# Changing a minibinder against a Bacillaceae DUF3888 protein

The starting design is an 87-residue minibinder whose strands and loops rest against a mostly loop-built surface of its target, a DUF3888 domain-containing protein from Bacillaceae. All structures and effects on binding here are a prediction model's estimates, not measurements.

Target sequence, possibly one domain of the protein: MNHIFISFFITLGALLIHPPSCVAAEQKTLEVDSRELQLQDLLMVYLNQTINHDIQHYYSKYMVKNVSVYPYQVHFVKIERLNGFRGFDFKVVMDVSPVVGPHISVGEDRLTYEISFLTPEKAKLLKFEHLKTYPLPNQWRKAIKNPL

Starting binder: MSKIKKVKRVEDDDYENVEAYLLELSDGSKVYYYIFYDEDRDVWYLIAAYEDKYGIAIRADTYFLKSYEDAMKQMKKTAREAEKEVQ

This is the structural model for those sequences.
């Protein structure tokens, strides 16, 4: 079941800046069950519910149907430690690709969380940015309450 | 290739006019296939949604096909590939 790595063939990674070399290096990293991938997936076990809550809250104004984010649809953009070396206060920026029904993409959103021992429910939403809206197939027109 | 079974994936109107199929893989994981037509674009969708053995969605691929027959062919092709990958 490691075949979901296709969604991580994004041409830009946090470790590399230059496109041709970066693409090759990132594909190798994404094709390996690396410590980084394992830690990201582990974190998603704890964050997925919070992400879905915040996504559903945003989309409730625009959609009559529930919008979901699955763990494979989350891309970490930035992880920043806020309170010094070995501190446990983190700012995490992630891009997500919410869906309706049978995994029909509705948009792209960027969520910024603070994660620390003091944040409620392990994560506090600092910022929500709606980046893109995708048109839905005709059958899901009834899912739209208000256009974005 | 194992049998792909037509199934009723869900309740209610969300899946009205959507055909659903299930492939159970030898490692306990599953692939759900959804086939439907988009009148606005005049195109057939095939969505292959992969679940691990605990029912967690781990990947989904979308294909755009010119006909229902092409969508069925693509589903069978991806099913064969999925069966090989778990062997």
């Amino acid at each position: 079941m490691n075949h979901i790595f296709i969604s991580f063939f994004i041409t830009l990674g946090a470790l590399l800046i230059h496109p041709p070399s970066c693409v090759a290096a990132e594909q190798k990293t994404l094709e390996v069950d690396s410590r980084e991938l394992q830690l990201q997936d582990l974190l998603m076990v704890y964050l997925n519910q919070t992400i879905n809550h915040d996504i559903q809250h945003y989309y409730s104004k625009y959609m009559v149907k529930n919008v979901s984010v699955y763990p494979y649809q989350v891309h970490f953009v930035k992880i920043e430690r806020l309170n010094g070396f070995r501190g446990f206060d983190f700012k995490v920026v992630m891009d997500v690709s919410p869906v309706v029904g049978p995994h029909i993409s509705v948009g792209e959103d960027r969520l910024t969380y603070e994660i620390s021992f003091l944040t409620p429910e392990k994560a506090k939403l600092l910022k929500f940015e709606h980046l893109k809206t995708y048109p839905l197939p005709n059958q899901w027109r009834k899912a739209i309450k208000n256009p974005l | 290739m194992s049998k792909i079974k037509k199934v009723k994936r869900v309740e209610d109107d969300d899946y009205e006019n959507v055909e659903a199929y299930l492939l159970e893989l030898s490692d306990g994981s599953k692939v759900y296939y959804y086939i439907f037509y988009d009148e606005d674009r005049d195109v057939w969708y095939l969505i292959a949604a992969y679940e691990d053995k605990y029912g967690i969605a781990i990947r989904a691929d979308t294909y755009f096909l010119k006909s229902y027959e092409d969508a069925m062919k693509q589903m069978k092709k991806t099913a064969r590939e999925a069966e090989k990958e778990v062997q």

The binder's Tyr15, Tyr34 and Ile47 gather around the target's Pro102, while its Ala57 and Ala60 meet target Tyr70 and His103, respectively. Binder Phe36, Asp38 and Tyr45 lie against target Pro137, and binder Tyr37 forms a backbone hydrogen bond to target Gln139.

All changes are in the binder. Each mutant is built on and compared with the template, the best design so far.

## Mutant 1

Q: Binder loop residue Ala57 touches target Tyr70, and helix residue Glu85 has no steady contact. What do A57V and E85H do?

A: The mutant ranks about the same, so the template stays. The pose shifts and Val57 also reaches target Tyr72 and His103, while His85 stays clear. Extra contact alone need not improve a design.

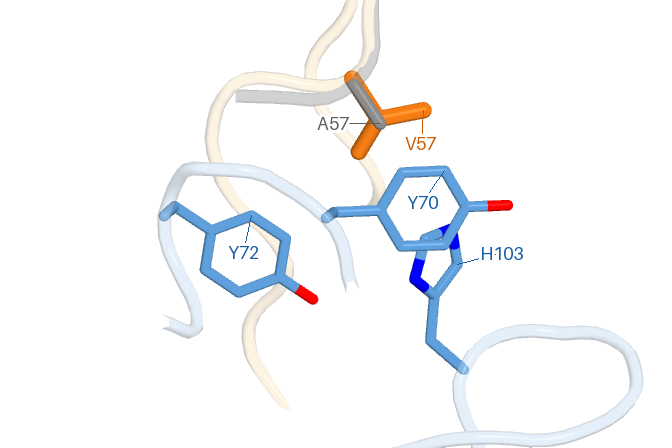
A57V with target Tyr70, Tyr72 and His103; close-ups show old side chains in gray, new ones in orange and target residues in blue. Here and below, any dashes link polar atoms that lie close in one sampled model; the text goes by what most predictions agree on, which may be fewer bonds.

## Mutant 2

Q: Binder Phe36, on strand 2, lies against target Ile104, Pro137 and Trp140, while Arg59, on strand 4, grazes target Tyr72. How does F36M with R59F fare?

A: It ranks worse and is dropped. The model cannot place it reliably. Flexible methionine may substitute poorly for a flat ring among these nonpolar residues, though R59F could also contribute.

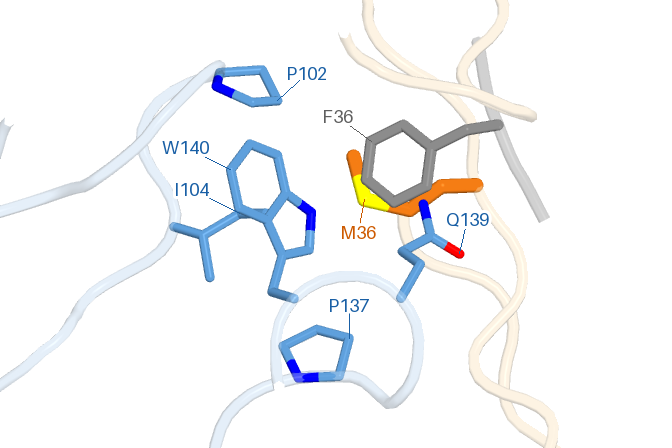
F36M with target Pro102, Ile104, Pro137, Gln139 and Trp140.

## Mutant 3

Q: Binder Tyr45, on strand 3, rests on target Pro137, and Ala60, on strand 4, on target His103. What follows from Y45A and A60L?

A: The mutant ranks far worse and is discarded, with no dependable pose. Alanine removes a ring from the proline, and leucine may crowd the histidine. Either could explain the drop.

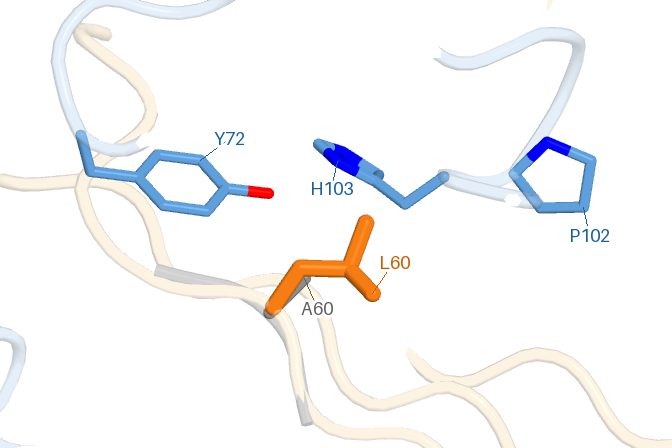
A60L, laid onto the earlier design's pose, with target Tyr72, Pro102 and His103.

## Mutant 4

Q: Binder Ala49, on strand 3, only brushes target His103. What does A49V do?

A: It ranks better and becomes the template. Val49 now packs against His103, and its added methyl groups plausibly fill a gap. The pose also shifts, parting binder Asp14 from target Lys65.

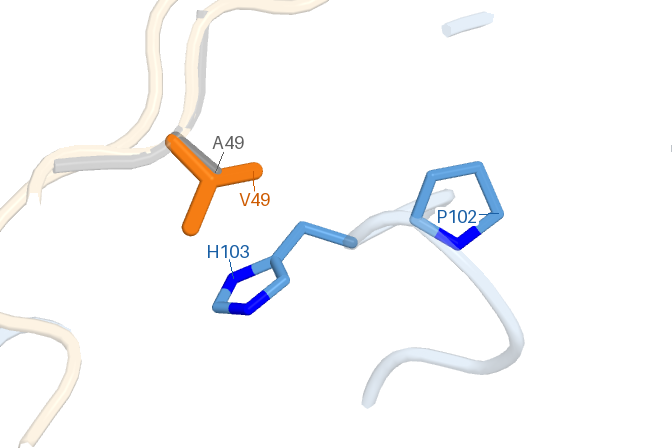
A49V with target Pro102 and His103, the old binder laid onto the new pose.

## Mutant 5

Q: Binder Arg59 lies at the edge of target Tyr72. What happens when R59E reverses its charge?

A: The ranking is essentially unchanged, and the template stands. In a shifted pose, Glu59 touches target His3. The positive charge here appears dispensable.

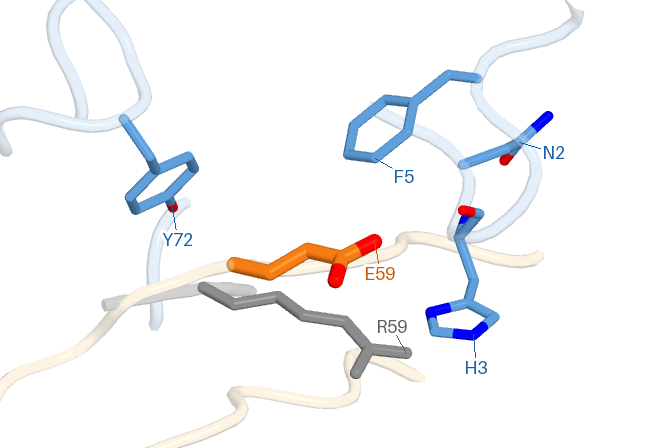
R59E with target Asn2, His3, Phe5 and Tyr72.

## Mutant 6

Q: Binder Val49 sits against target His103, and Ile58, on strand 4, skims target Tyr72. How do V49A and I58R compare?

A: The mutant ranks level with the template and is not kept. Ala49 still meets His103 and Arg58 skims Tyr72, but binder Tyr15 leaves target Gly101 and Pro102, and binder Asp14 leaves target Trp140. Either arginine compensates, or valine's advantage depends on context.

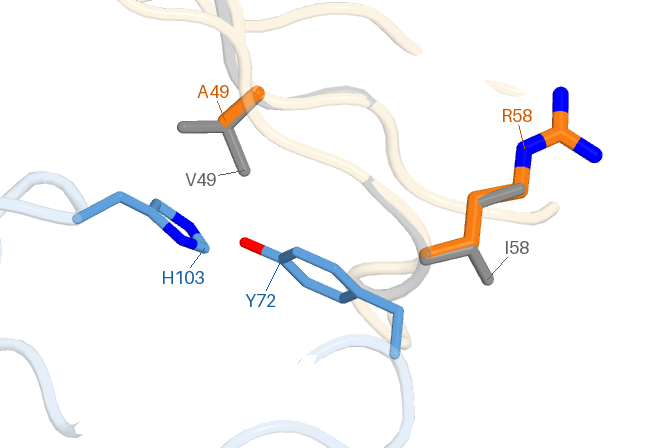
V49A and I58R with target Tyr72 and His103, the old binder laid onto the new pose.

## Mutant 7

Q: Binder Tyr45 contacts target Pro137, and binder Ala57 contacts target Tyr70. What comes of Y45W with A57D?

A: This pair ranks better and is carried forward. Trp45 spans target Pro137 and Ile104, while Asp57 keeps Tyr70 and hydrogen-bonds to target His103. Binder Val18 also gains target Gln139, and binder Asp14 loses target Trp140.

The larger ring may cover more nonpolar surface, and aspartate offers the histidine a polar partner that valine could not. Neither change is tested alone, so the credit is shared.

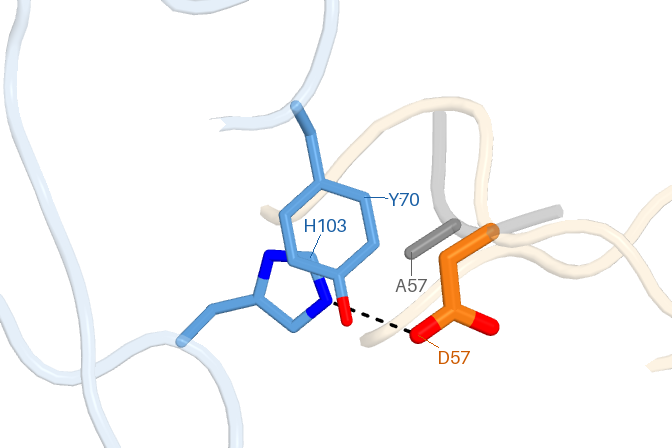
A57D with target Tyr70 and His103.

## Mutant 8

Q: Binder loop residue Arg41 hydrogen-bonds to the backbone of target Pro135, and helix residue Gln74 has no steady contact. What do R41D and Q74L do?

A: They leave the ranking about where it was and are set aside. Asp41 loses the bond and only grazes target His18, while Leu74 stays clear. Binder Val18 and Glu39 lose contacts, and binder Asp14 regains target Trp140. The arginine's bond seems nonessential.

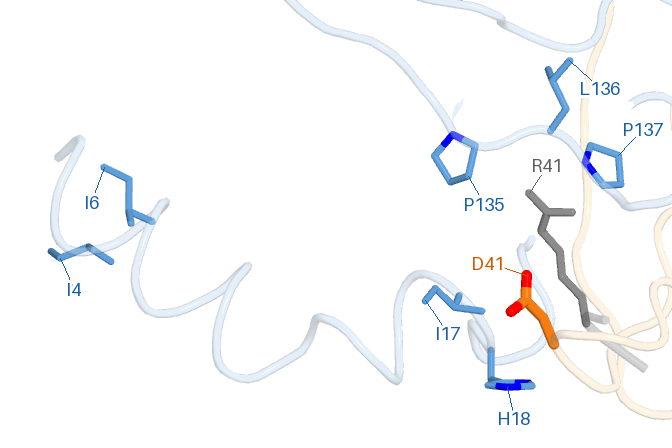
R41D with target Ile4, Ile6, Ile17, His18, Pro135, Leu136 and Pro137.

## Mutant 9

Q: Binder Ile47, on strand 3, touches target Pro102 and Ile104. On strand 4, Ile58 brushes target Tyr72 and Phe64 has no steady partner. How do I47L, I58S and F64L fare?

A: The mutant ranks worse, so the template remains. Leu47 and Ser58 keep the same partners, and Leu64 grazes target Ala14 and Leu15. The contacts do not explain the decline. Isoleucine's branching favors strands, so losing it at both positions might loosen the binder's sheet.

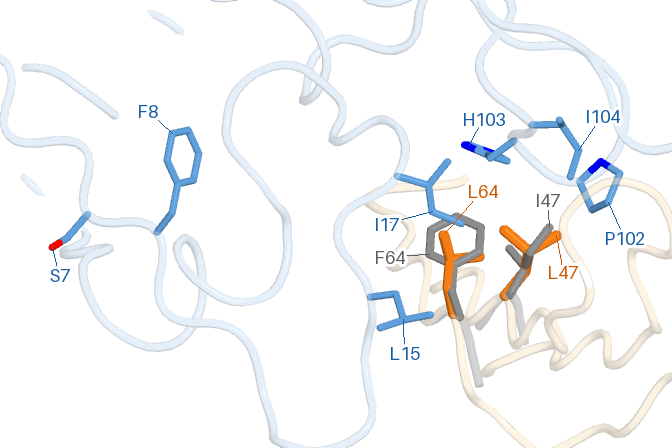
F64L and I47L with target Ser7, Phe8, Leu15, Ile17, Pro102, His103 and Ile104.

## Mutant 10

Q: Binder Asp61, on strand 4, has no lasting target contact. What is the effect of D61S?

A: It ranks much the same and is not adopted. Ser61 also finds no partner, though binder Arg59 settles against target Tyr72. The charge at 61 seems to matter little.

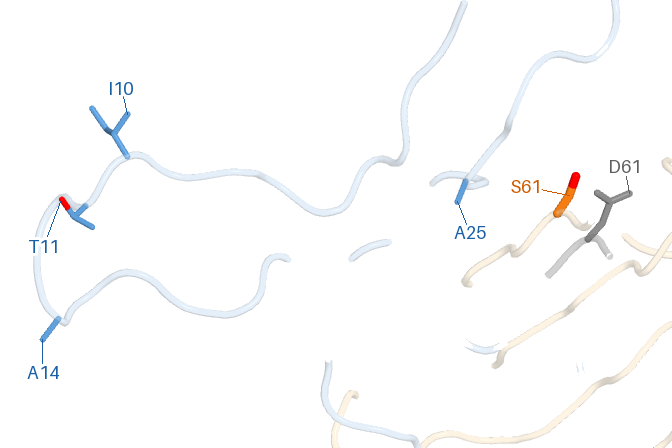
D61S with target Ile10, Thr11, Ala14 and Ala25.

## Mutant 11

Q: In the binder's loops, Asn17 brushes target Gln139, Val18 rests on target Gln139 and Trp140, and Arg41 bonds to the target's Pro135 backbone. What do N17S, V18A and R41A do?

A: Together they rank worse and are dropped. Ser17 meets Gln139, but neither alanine holds a contact, and binder Glu39 leaves target Asn138. Since mutant 8 tolerates losing Arg41, uncovering Trp140 at position 18 is the likelier cause, though unproven.

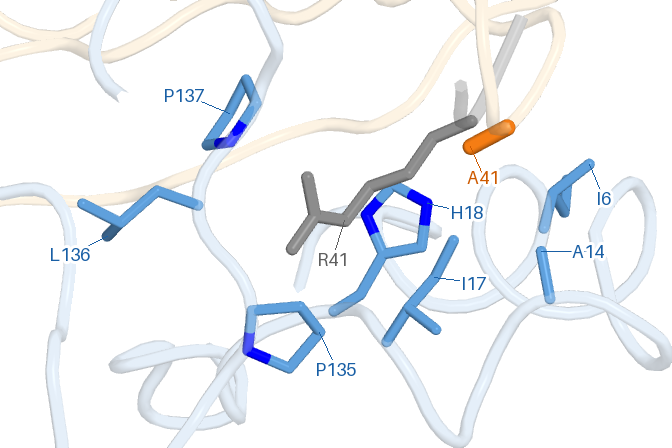
R41A with target Ile6, Ala14, Ile17, His18, Pro135, Leu136 and Pro137.

## Mutant 12

Q: Binder Arg59 still skims target Tyr72, and binder Gln74 has no steady partner. How does R59E fare alongside Q74R?

A: The ranking holds steady, as does the template. Glu59 also skims Tyr72, and Arg74 makes no lasting contact. As in mutant 5, position 59 seems to accept either charge.

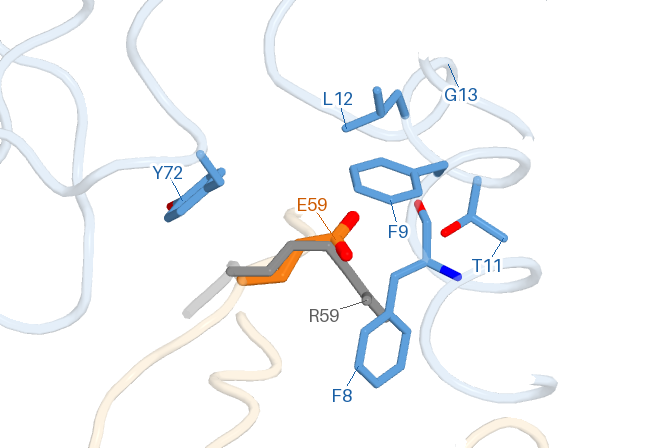
R59E with target Phe8, Phe9, Thr11, Leu12, Gly13 and Tyr72.

## Mutant 13

Q: Binder Ile47 lies against target Pro102 and Ile104, binder Arg59 grazes target Tyr72, and binder Phe64 has no steady contact. What follows from I47R, R59I and F64Y?

A: The mutant ranks far worse and is discarded. It adopts a different pose, with Arg47 near the like-charged target Lys61, Ile59 bonded backbone to backbone with target His130, and Tyr64 on target Lys124. A charge at the nonpolar Pro102 and Ile104 patch probably spoils the original fit, although the other changes may contribute.

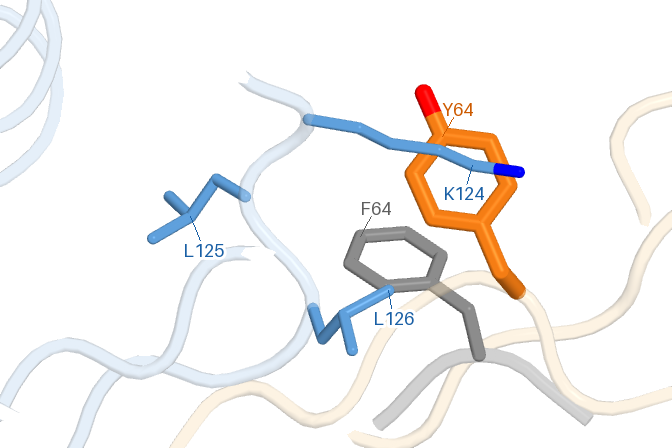
F64Y with target Lys124, Leu125 and Leu126, the old binder laid onto the new pose.

## Mutant 14

Q: Neither binder Arg9, in a loop, nor Ala20, on strand 1, steadily touches the target. What do R9P and A20V do?

A: The mutant ranks better and takes over as the template. The pose shifts, but neither new residue makes a steady contact, so the cause is uncertain. Proline can stiffen a loop and valine suits a strand, which might steady the binder's fold.

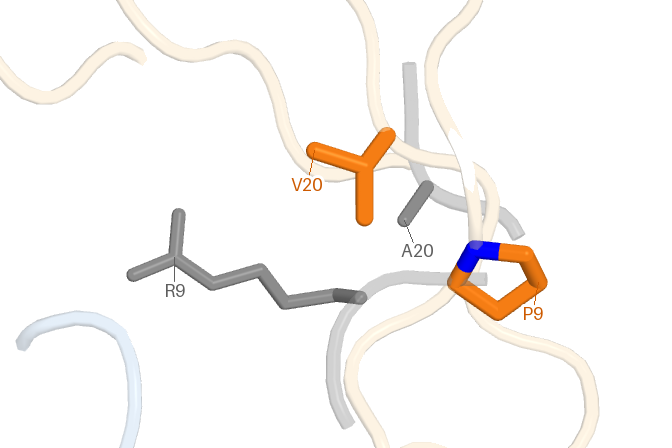
R9P and A20V, with no target residue close enough to draw.

## Mutant 15

Q: Binder Phe64 has no steady target partner. What does F64Y do alone?

A: It ranks about the same and is not kept. Tyr64 hydrogen-bonds to target His3 without evident benefit. This suggests that F64Y is not the main cause of mutant 13's drop.

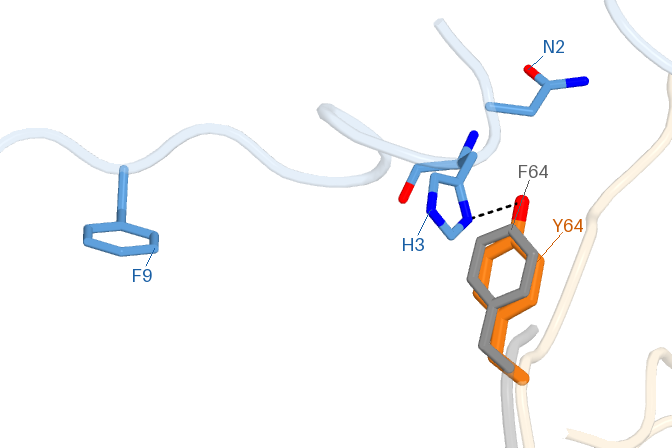
F64Y with target Asn2, His3 and Phe9.

## Mutant 16

Q: Binder Tyr33, on strand 2, makes no lasting target contact. How does Y33F compare?

A: The two rank alike, so tyrosine stays. Phe33 also has no target partner, and the hydroxyl appears unimportant.

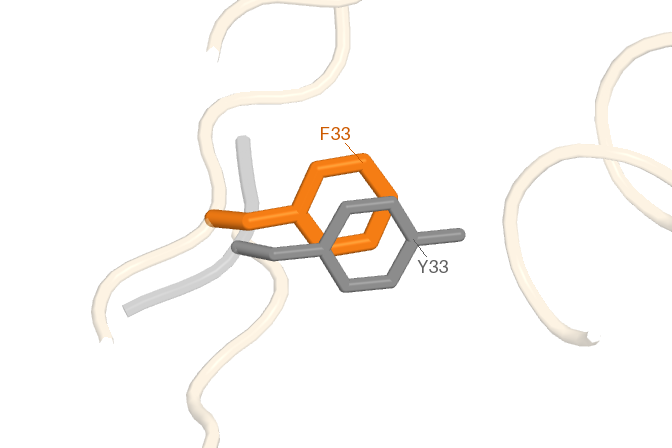
Y33F, with no target residue close enough to draw.

## Mutant 17

Q: The binder's Ile56 in a loop, Phe64 on strand 4 and Glu85 in the helix all lack steady target contacts. What comes of I56F, F64Y and E85A?

A: The mutant ranks better, and all three changes enter the template. None makes a steady contact, but in the shifted pose binder Glu39 gains a backbone hydrogen bond to target Asn138. The effect is presumably indirect. Because F64Y alone makes no clear difference, the other changes or their combination are likelier causes.

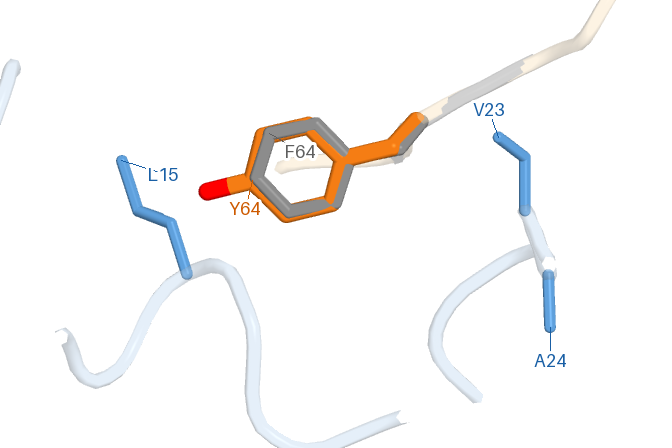
F64Y with target Leu15, Val23 and Ala24, the old binder laid onto the new pose.

## Mutant 18

Q: Binder Phe36 now lies against target Pro137, Gln139 and Trp140, and binder Ala60 against target His103. What do F36E and A60P do?

A: The mutant ranks far worse and is dropped, and the model finds no reliable placement. Glutamate brings charge to a largely nonpolar patch, while proline removes a backbone hydrogen-bond donor from a strand. Either may be responsible.

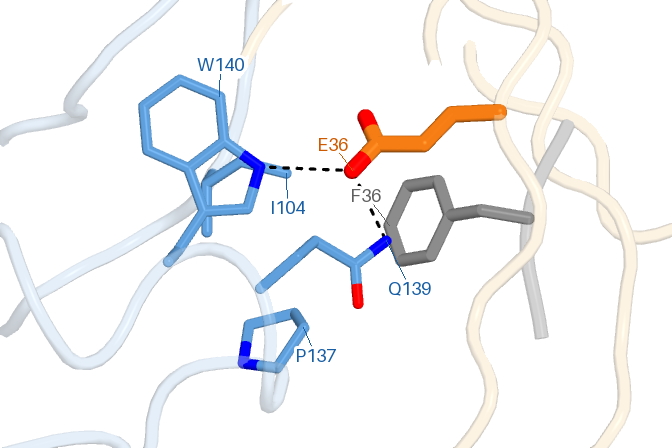
F36E with target Ile104, Pro137, Gln139 and Trp140.

## Mutant 19

Q: Binder loop residue Glu39 touches target Asn138 and forms a backbone hydrogen bond with it. How does E39K fare?

A: It ranks on a par with the template, which stays. Lys39 keeps the contact but loses the bond, so neither that bond nor the negative charge seems decisive.

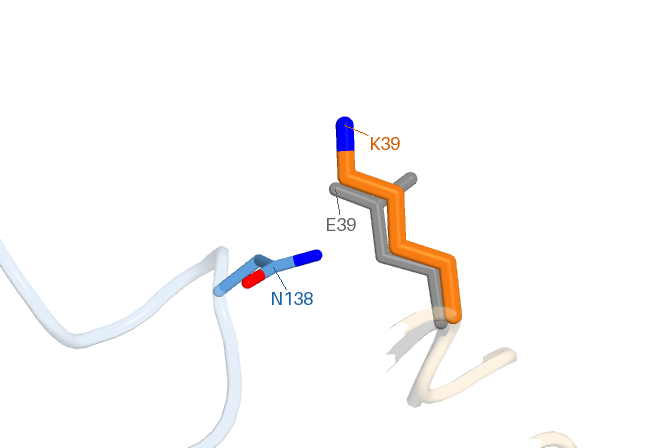
E39K with target Asn138.

## The best design

Mutant 17 is the overall best. It ranks far better than the start and has a confidently predicted interface, carrying R9P, A20V, Y45W, A49V, I56F, A57D, F64Y and E85A.

Final binder: MSKIKKVKPVEDDDYENVEVYLLELSDGSKVYYYIFYDEDRDVWWLIAVYEDKYGFDIRADTYYLKSYEDAMKQMKKTAREAEKAVQ

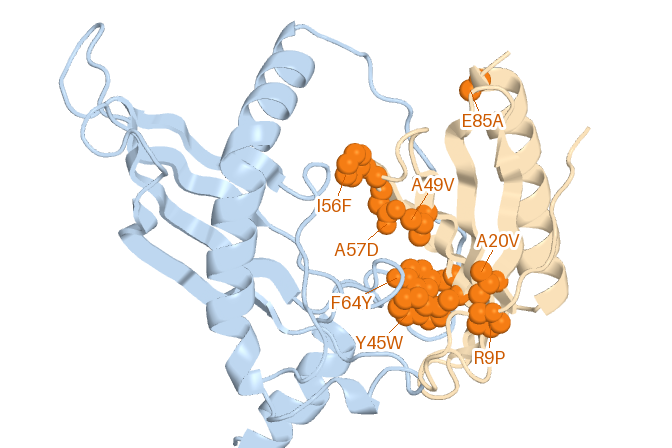
The final complex, with the target pale blue, the binder pale orange and side chains that differ from the start as orange spheres.

## What this target wants from a binder

The predictions favor nonpolar cover for the target's Pro102, Ile104, Pro137 and Trp140. The binder supplies it with aromatic rings at Tyr15, Tyr34, Phe36 and Trp45, and branched side chains at Val18 and Ile47. Around target His103, they favor compact binder residues, Val49 and Ala60, with Asp57 as a hydrogen-bond partner.

At the rim of the modelled interface, binder Asp12 and Asp14 form salt bridges with target Lys65, binder Asp13 with target Lys142, and binder Asp40 with target Arg141. These are untested, as is binder Tyr37 with its backbone bond to target Gln139. Binder positions 39, 41 and 59 tolerate charge reversal.

The predictions argue against charge at binder positions 36 and 47, giving up the ring at 36 or 45, shrinking 18, and placing bulk or proline at 60. Each warning comes from combined changes, so it remains an inference.